# Substitutions in a minibinder against a YdeI/OmpD-associated protein

The target is a Bacteroidota protein annotated as Bacteriocin-protection, YdeI or OmpD-Associated, possibly one domain of it: MEVKDGRPAIYCKTRKEWRKWLNENCETEKSIWLILHKKNSTKACVSLIEATEEAVCFGWIDSLCKKRDEESYYLTFTLRNPKRSNWSDRNIERAERMIEQGLMTGHGLKFIEIAKEKGKWKET

The starting design is a minibinder of 94 residues: GEPMTRDRRELFLDYVQFAKENYIVRDPEVKKVKKKWIDEMLAATSAEEAQAILNKYKAILERDYPGNKDAEDLIFYFKYILYRVFGIGKEKFQ

Computed backbone of the complex, before any changes:
């Protein structure tokens, strides 16, 4: 298993592999490095768009980014801080699309409920 | 440049504040540059201003700390932030 700055870095060939990791780990882990490849890479990889969509389904968000090589980079996904996390219109729109598509989970819904309670969720 | 929309400014500040609190730079000289860079980014009001600030600090770091890994990583991270918030530099991340 690859390690970056003393923490695991994982690679997912598909959206489904990334969702599986989140489903199994989102309550017990606080962060992970996801290895992402650029579109011009020959290596199959979950896209950044797909990765951020799945993350919101489980109450996770992208954060730190570091270069890996000429074709790839590391992106940290972390559990949202329910007390301080802000919800931009883009993050709200993403979450609403995931609900409409049936992809949102109870894990993600808990964070949405907290945002609504704290007045951080803007109704569309 | 046109001012950021409220949504873009909120998203931008979330990324920059997270970097301020959580992006560890080990080289003490680059850490001093990071502090100034963050302070200027927190005050930016447009995509054009944020890009100009990135260009400024990239030039400083490349001039003063050529080949420094901490400097290279910091530049890459701010390019990611500008991509996520403003769509700038898409080819580096898609």
């Amino acid at each position: 298993m690859e390690v970056k700055d003393g923490r695991p870095a994982i690679y997912c060939k598909t959206r489904k592999e990334w969702r599986k990791w989140l489903n199994e780990n989102c309550e017990t882990e606080k962060s992970i490095w996801l290895i992402l490849h650029k579109k011009n890479s020959t290596k199959a990889c979950v896209s950044l768009i797909e990765a951020t969509e799945e993350a919101v389904c489980f109450g996770w968000i992208d954060s730190l980014c570091k270069k890996r090589d000429e074709e790839s980079y590391y992106l940290t996904f972390t559990l949202r801080n329910p007390k301080r996390s802000n919800w931009s219109d883009r993050n709200i729109e993403r979450a609403e699309r995931m609900i409409e598509q049936g992809l949102m989970t109870g894990h993600g819904l808990k964070f949405i409920e907290i945002a609504k309670e704290k007045g951080k969720w803007k109704e569309t | 440049g046109e001012p950021m929309t409220r949504d873009r400014r909120e998203l931008f500040l979330d990324y920059v504040q997270f970097a301020k609190e959580n992006y560890i730079v080990r080289d003490p000289e680059v850490k001093k540059v990071k502090k100034k860079w963050i302070d200027e980014m927190l005050a930016a009001t447009s995509a054009e201003e944020a890009q100009a600030i990135l260009n400024k600090y990239k030039a400083i770091l490349e001039r003063d700390y050529p080949g420094n890994k901490d400097a290279e990583d910091l530049i890459f991270y701010f390019k990611y932030i500008l991509y996520r918030v403003f769509g700038i530099g898409k080819e580096k991340f898609q």

The site on the target combines a strand surface (D62 to K67, with Y73 and L75) and a loop leading into a helix (R84 to R94). Binder helix 1 runs along that loop and reaches the strands, helix 4 lies across the strands, and the binder's tail ends near target K38 and K39.

However plausible, all structures and binding effects here are computed, not measured. Each mutant is made from, and compared with, the best design so far, called the reference.

## Helices 1 and 4 against the loop and strands

Is tighter or looser binding predicted after E to I at position 10?

Tighter. Binder E10, in helix 1, forms a salt bridge with target K122, whereas I10 only grazes target N86 and S88. The contacts do not readily explain the gain, though an exposed salt bridge is often worth little because water competes for both charges. This mutant becomes the reference.

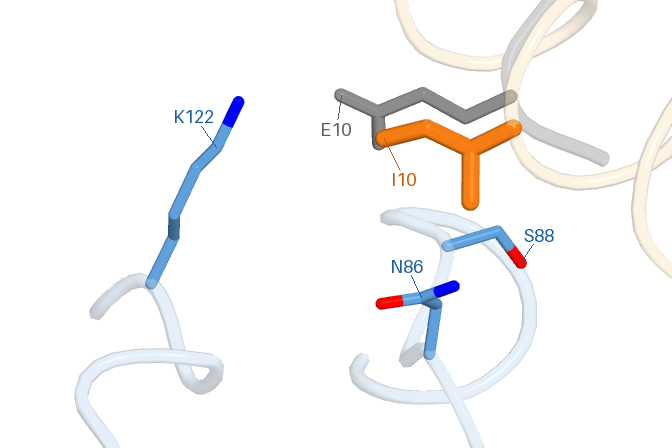
E to I at position 10, with the old side chain gray, the new one orange, and target N86, S88 and K122 blue. Each close-up shows one of several predicted models, with close polar atoms joined by dashes; the text follows the consensus of the predictions, so the two can differ.

How does the mutant with Y to H at position 77 compare with the reference?

It outperforms the reference in predicted affinity. In helix 4, Y77 rests against target S63, L64 and C65. The smaller H77 stays against L64 and makes a hydrogen bond to the backbone of C65, which suggests that a compact polar ring suits the available backbone groups of this strand. H77 is carried forward.

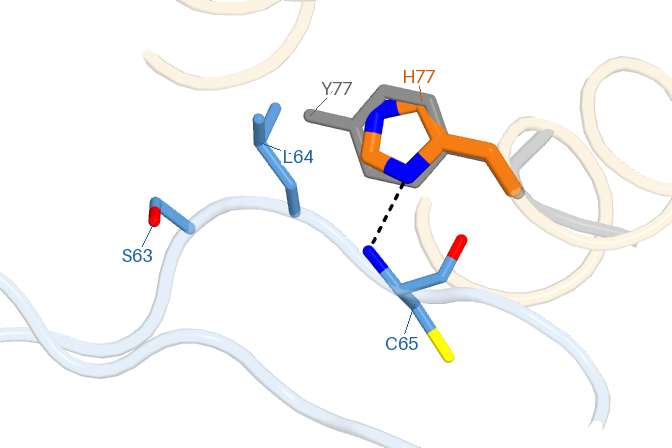
Y to H at position 77, beside target S63, L64 and C65.

Does I to M at position 10 tend to improve or spoil binding?

It seems to do neither in the prediction. In the current reference, I10 leans on target S88, and the longer methionine reaches target N86 as well. That extra contact with a polar loop apparently adds little, so I10 stays.

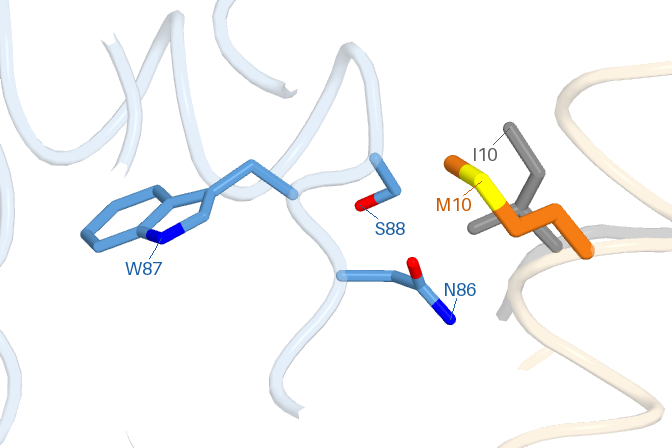
I to M at position 10, near target N86, W87 and S88.

Could D to S at position 14 give the binder a tighter hold?

No, the modelled hold stays similar. In this reference, D14 of helix 1 only brushes target N86, and serine does the same, so there is probably little to lose or gain. D14 is retained.

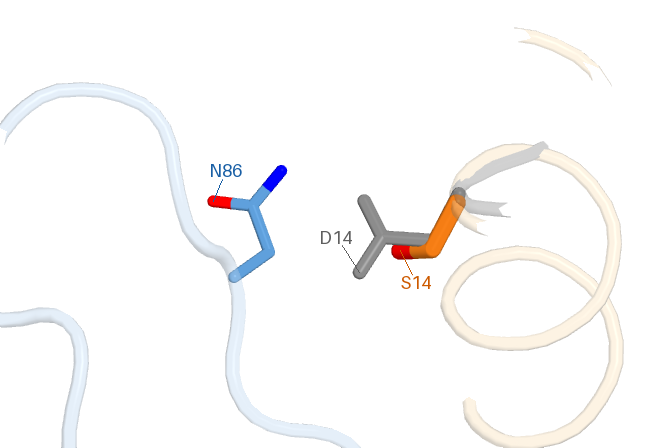
D to S at position 14, next to target N86.

Does binding get worse or better with R to Q at position 8, F to D at position 18 and K to E at position 92?

Better, according to the prediction. In helix 1, Q8 removes a positive charge that sits close to target R90, while D18 trades the phenylalanine's packing against target S63 and L64 for a hydrogen bond to S63. In the tail, position 92 skims target K38 and Y73 with either side chain. Elsewhere, binder D7 gains contact with target R90 and loses it with S88, and binder D14 bonds to the backbone of target N86.

Each substitution makes the binder more negative, which may suit a site rich in lysine and arginine, but this mutant cannot separate their effects. All three enter the reference.

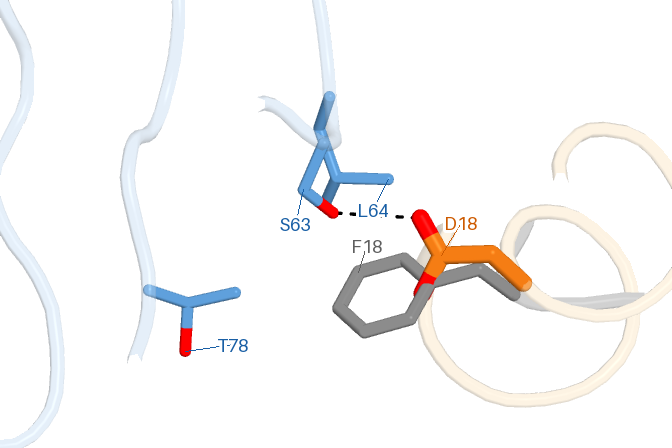
F to D at position 18, with target S63, L64 and T78.

## The tail and the helix faces

What does Q to E at position 94 do to binding?

It leaves predicted binding essentially unchanged. The binder's last residue bonds to target K39 backbone to backbone, which either side chain allows. E94 also lies against K39, while binder F93 loses its backbone hydrogen bond to target Y73. These changes may offset each other, and Q94 stays.

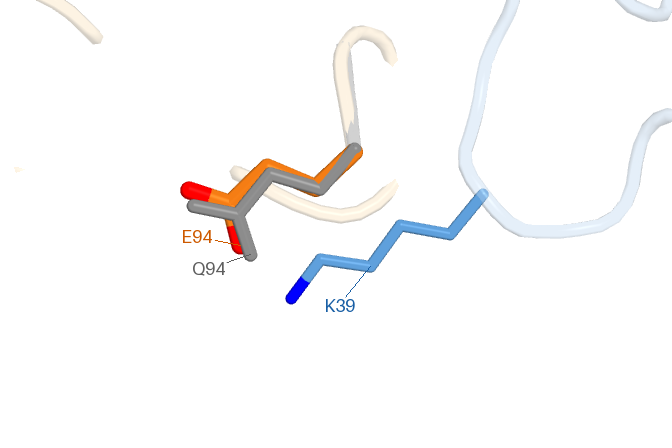
Q to E at position 94, beside target K39.

Tighter or looser binding after D to F at position 18?

Neither, really, in the model. Restoring phenylalanine recovers the packing against target S63 and L64 and gives up the hydrogen bond to S63. The tail's backbone bond to target K39 also goes. Since either residue serves here, the earlier triple mutant probably owes its gain to position 8, position 92 or both. The reference keeps D18.

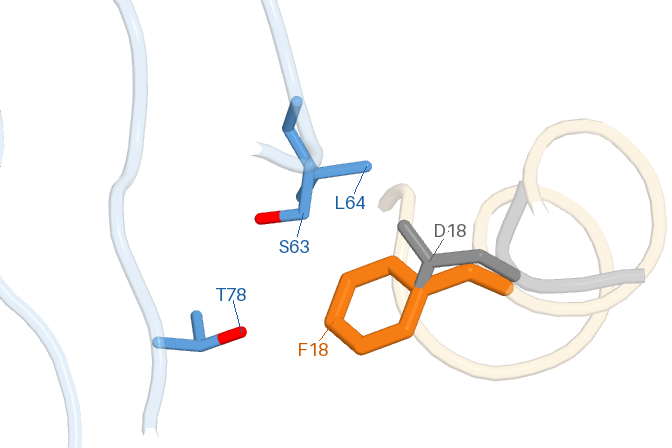
D to F at position 18, with target S63, L64 and T78.

How does the mutant with V to R at position 85 measure up?

It falls short of the reference in predicted affinity. V85, in helix 4, uses its backbone to form a hydrogen bond with target R90. Arginine loses that bond and places a positive charge beside R90, so repulsion is a likely cause. Binder Y15 also loses its packing against target D62, binder R84 its contact with target L48, and the tail its bond to target K39. V85 stays.

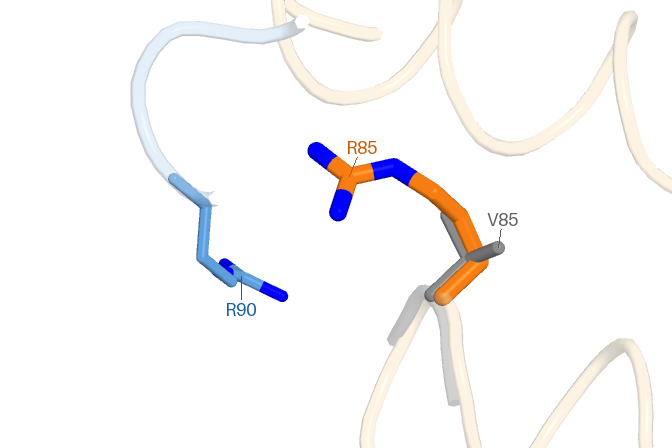
V to R at position 85, near target R90.

Do K to R at position 69, F to L at position 76 and F to Y at position 93 together improve or spoil binding?

They are predicted to do neither. In helix 4, R69 remains a positive charge near target K4, and L76 keeps the phenylalanine's contacts with target C65, K66 and K67 but misses Y73. In the tail, Y93 still lies against target Y73, though without the backbone hydrogen bond. The bond to target K39 passes from binder Q94 to E92, and binder D73 gains one to the backbone of target K67. These conservative substitutions appear mainly to redistribute contacts, and none is kept.

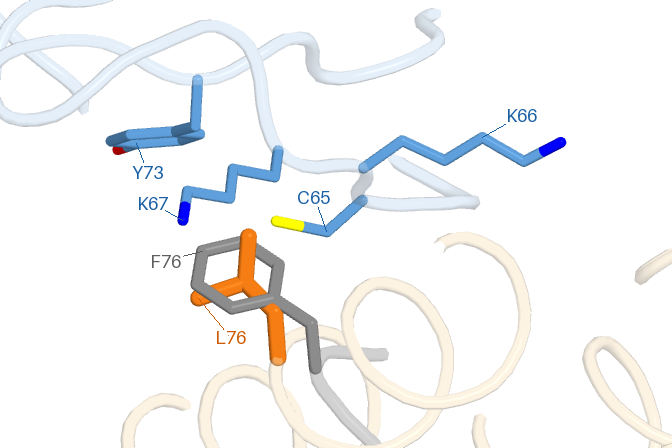
F to L at position 76, with target C65, K66, K67 and Y73.

Could F to S at position 76 tighten the binder's hold?

No, the computed hold stays similar. Serine touches only target K67, giving up the ring's contacts with C65, K66 and Y73. New polar contacts may compensate: binder D73 forms a salt bridge with target K4 and bonds to the K67 backbone, and binder E92 pairs with target K38. F76 stays, but a side chain that touches a broad patch is not necessarily essential.

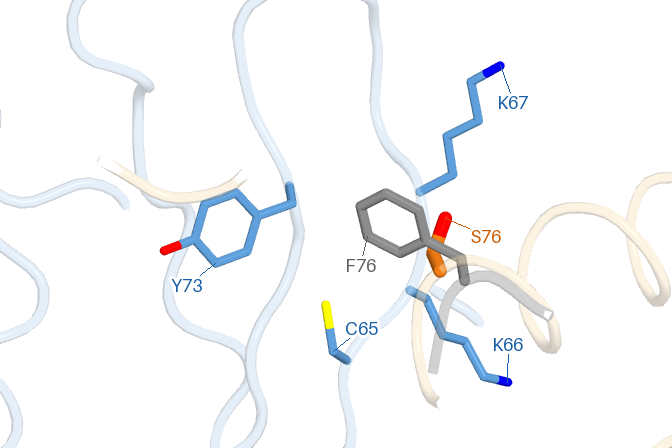
F to S at position 76, with target C65, K66, K67 and Y73.

## Around target D62 and the loop after helix 1

Is binding worse or better with D to E at position 7, Y to E at position 15 and E to M at position 21?

Far worse, the prediction says. All three lie in helix 1. D7 bonds to the backbone of target D89 and R90 and forms a salt bridge with R90, whereas the longer E7 loses these links and remains against the negative D89. Y15 lies against target D62 and forms a hydrogen bond with it, and E21 pairs with target R84, but neither replacement finds a lasting partner. Binder I10 and L11 also lose contact with target S88.

The helix seems to lose anchors along its length, although no single substitution can be blamed. The reference is unchanged.

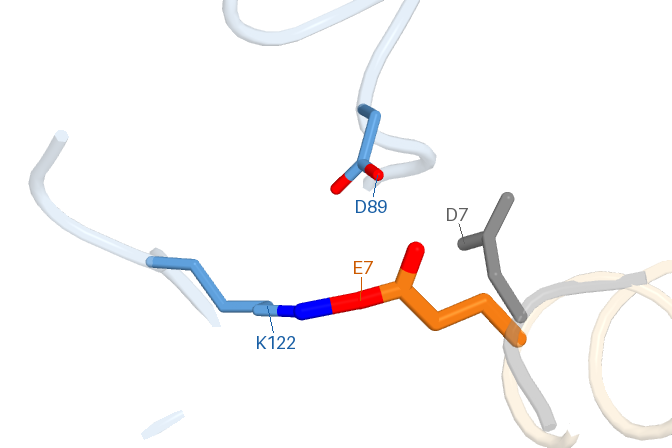
D to E at position 7, with the old binder laid onto the new pose and target D89 and K122 drawn.

What effect does R to N at position 26 have on binding?

Predicted binding is about the same. Neither side chain at this loop position makes a persistent contact with the target, which probably explains the result. Binder D14 and D18 pick up contacts with target R84 without evident benefit, and R26 stays.

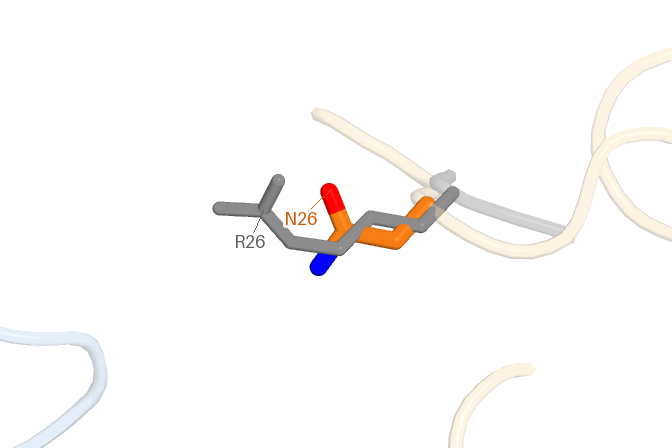
R to N at position 26, with no target residue close enough to draw.

Tighter or looser after Y to H at position 15, Y to E at position 23 and Y to L at position 80?

Far looser, as modelled. Y15 in helix 1 and Y80 in helix 4 both form hydrogen bonds with target D62. The shorter H15 hardly reaches it, and L80 has no hydroxyl to offer, settling against target C65 and Y73 instead of C65 and L75. In the loop, Y23 covers target L64 and K66, while E23 merely grazes K66. The tail loses its backbone bonds too, and new contacts, including a salt bridge from binder R26 to target D5, do not make up the difference.

Leaving D62 without its tyrosine partners is a plausible cause, but the lost packing could matter as much. None of the three is kept.

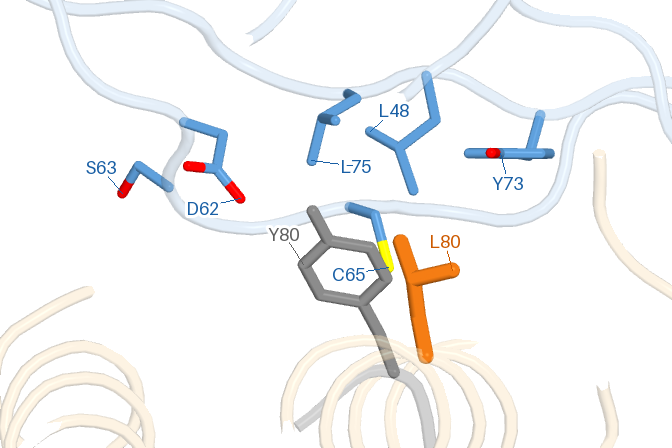
Y to L at position 80, among target L48, D62, S63, C65, Y73 and L75.

## Polar positions near target K67, N86 and K38

How does D to Q at position 73 compare with the reference?

It matches the reference closely in predicted affinity. Binder D73, in helix 4, rests against target K66. Glutamine also reaches target K67 and bonds to its backbone, while the tail loses its bond to target K39. Gain and loss may cancel, and D73 stays.

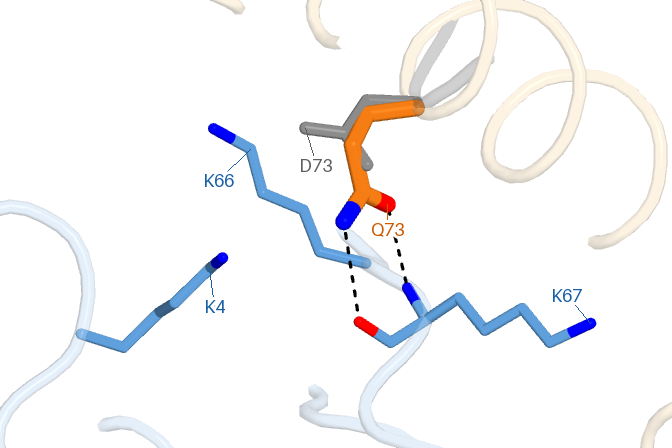
D to Q at position 73, near target K4, K66 and K67.

Does D to N at position 14 tend to help or hurt binding?

It is expected to do neither. Both side chains form a hydrogen bond with the backbone of target N86, and binder I10 now touches N86 too. Together with the serine mutant, this suggests that position 14 does not need a negative charge. D14 remains.

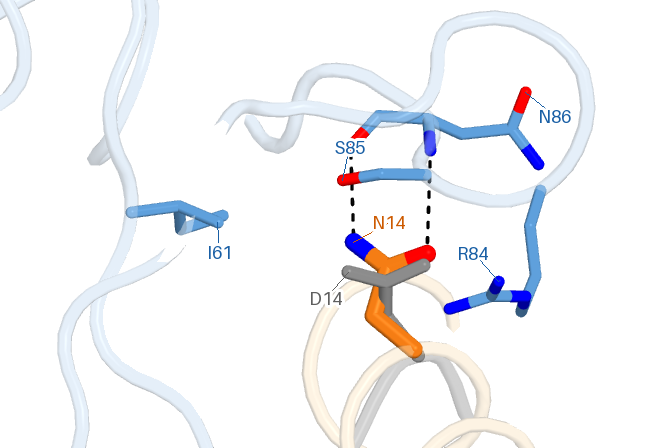
D to N at position 14, with target I61, R84, S85 and N86.

Could E to H at position 91 give a tighter hold on the target?

No, the predicted hold is much the same. Glutamate and histidine alike make only glancing contact with target K38, so this tail position is probably too loosely engaged for the change of charge to matter. E91 is retained.

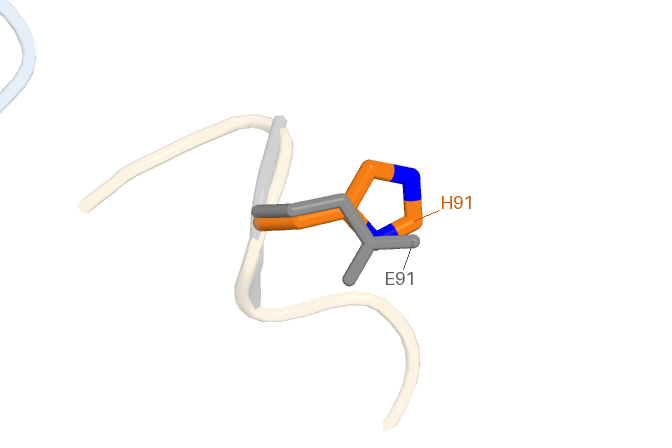
E to H at position 91, with no target residue near enough to show.

## The whole interface

The best design carries E to I at position 10, Y to H at position 77, R to Q at position 8, F to D at position 18 and K to E at position 92. It is predicted to bind far better than the start, and its interface is modelled with confidence.

Its sequence is: GEPMTRDQRILFLDYVQDAKENYIVRDPEVKKVKKKWIDEMLAATSAEEAQAILNKYKAILERDYPGNKDAEDLIFHFKYILYRVFGIGKEEFQ

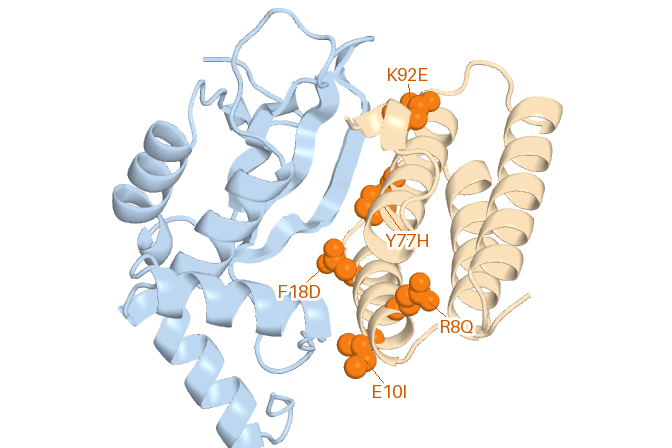
The final complex, with the target pale blue, the binder pale orange and the side chains that differ from the start as orange spheres.

The predictions favor a binder that surrounds target D62 with the hydroxyls of Y15 and Y80 and the positive charge of binder R84. They also favor keeping binder D7 at target D89 and R90, E21 opposite target R84, and Y23 over target L64 and K66. The evidence for these anchors comes from contacts and grouped substitutions, so their individual worth is uncertain. Single substitutions support histidine over tyrosine at position 77, facing the backbone of target C65, and isoleucine or methionine over glutamate at position 10.

Binder positions 14, 18, 26, 69, 73, 76, 91, 93 and 94 tolerate the alternatives tried. The predictions disfavor removing several anchors at once and placing positive charge near target R90, as arginine at position 85 indicates and the grouped change at position 8 may also suggest.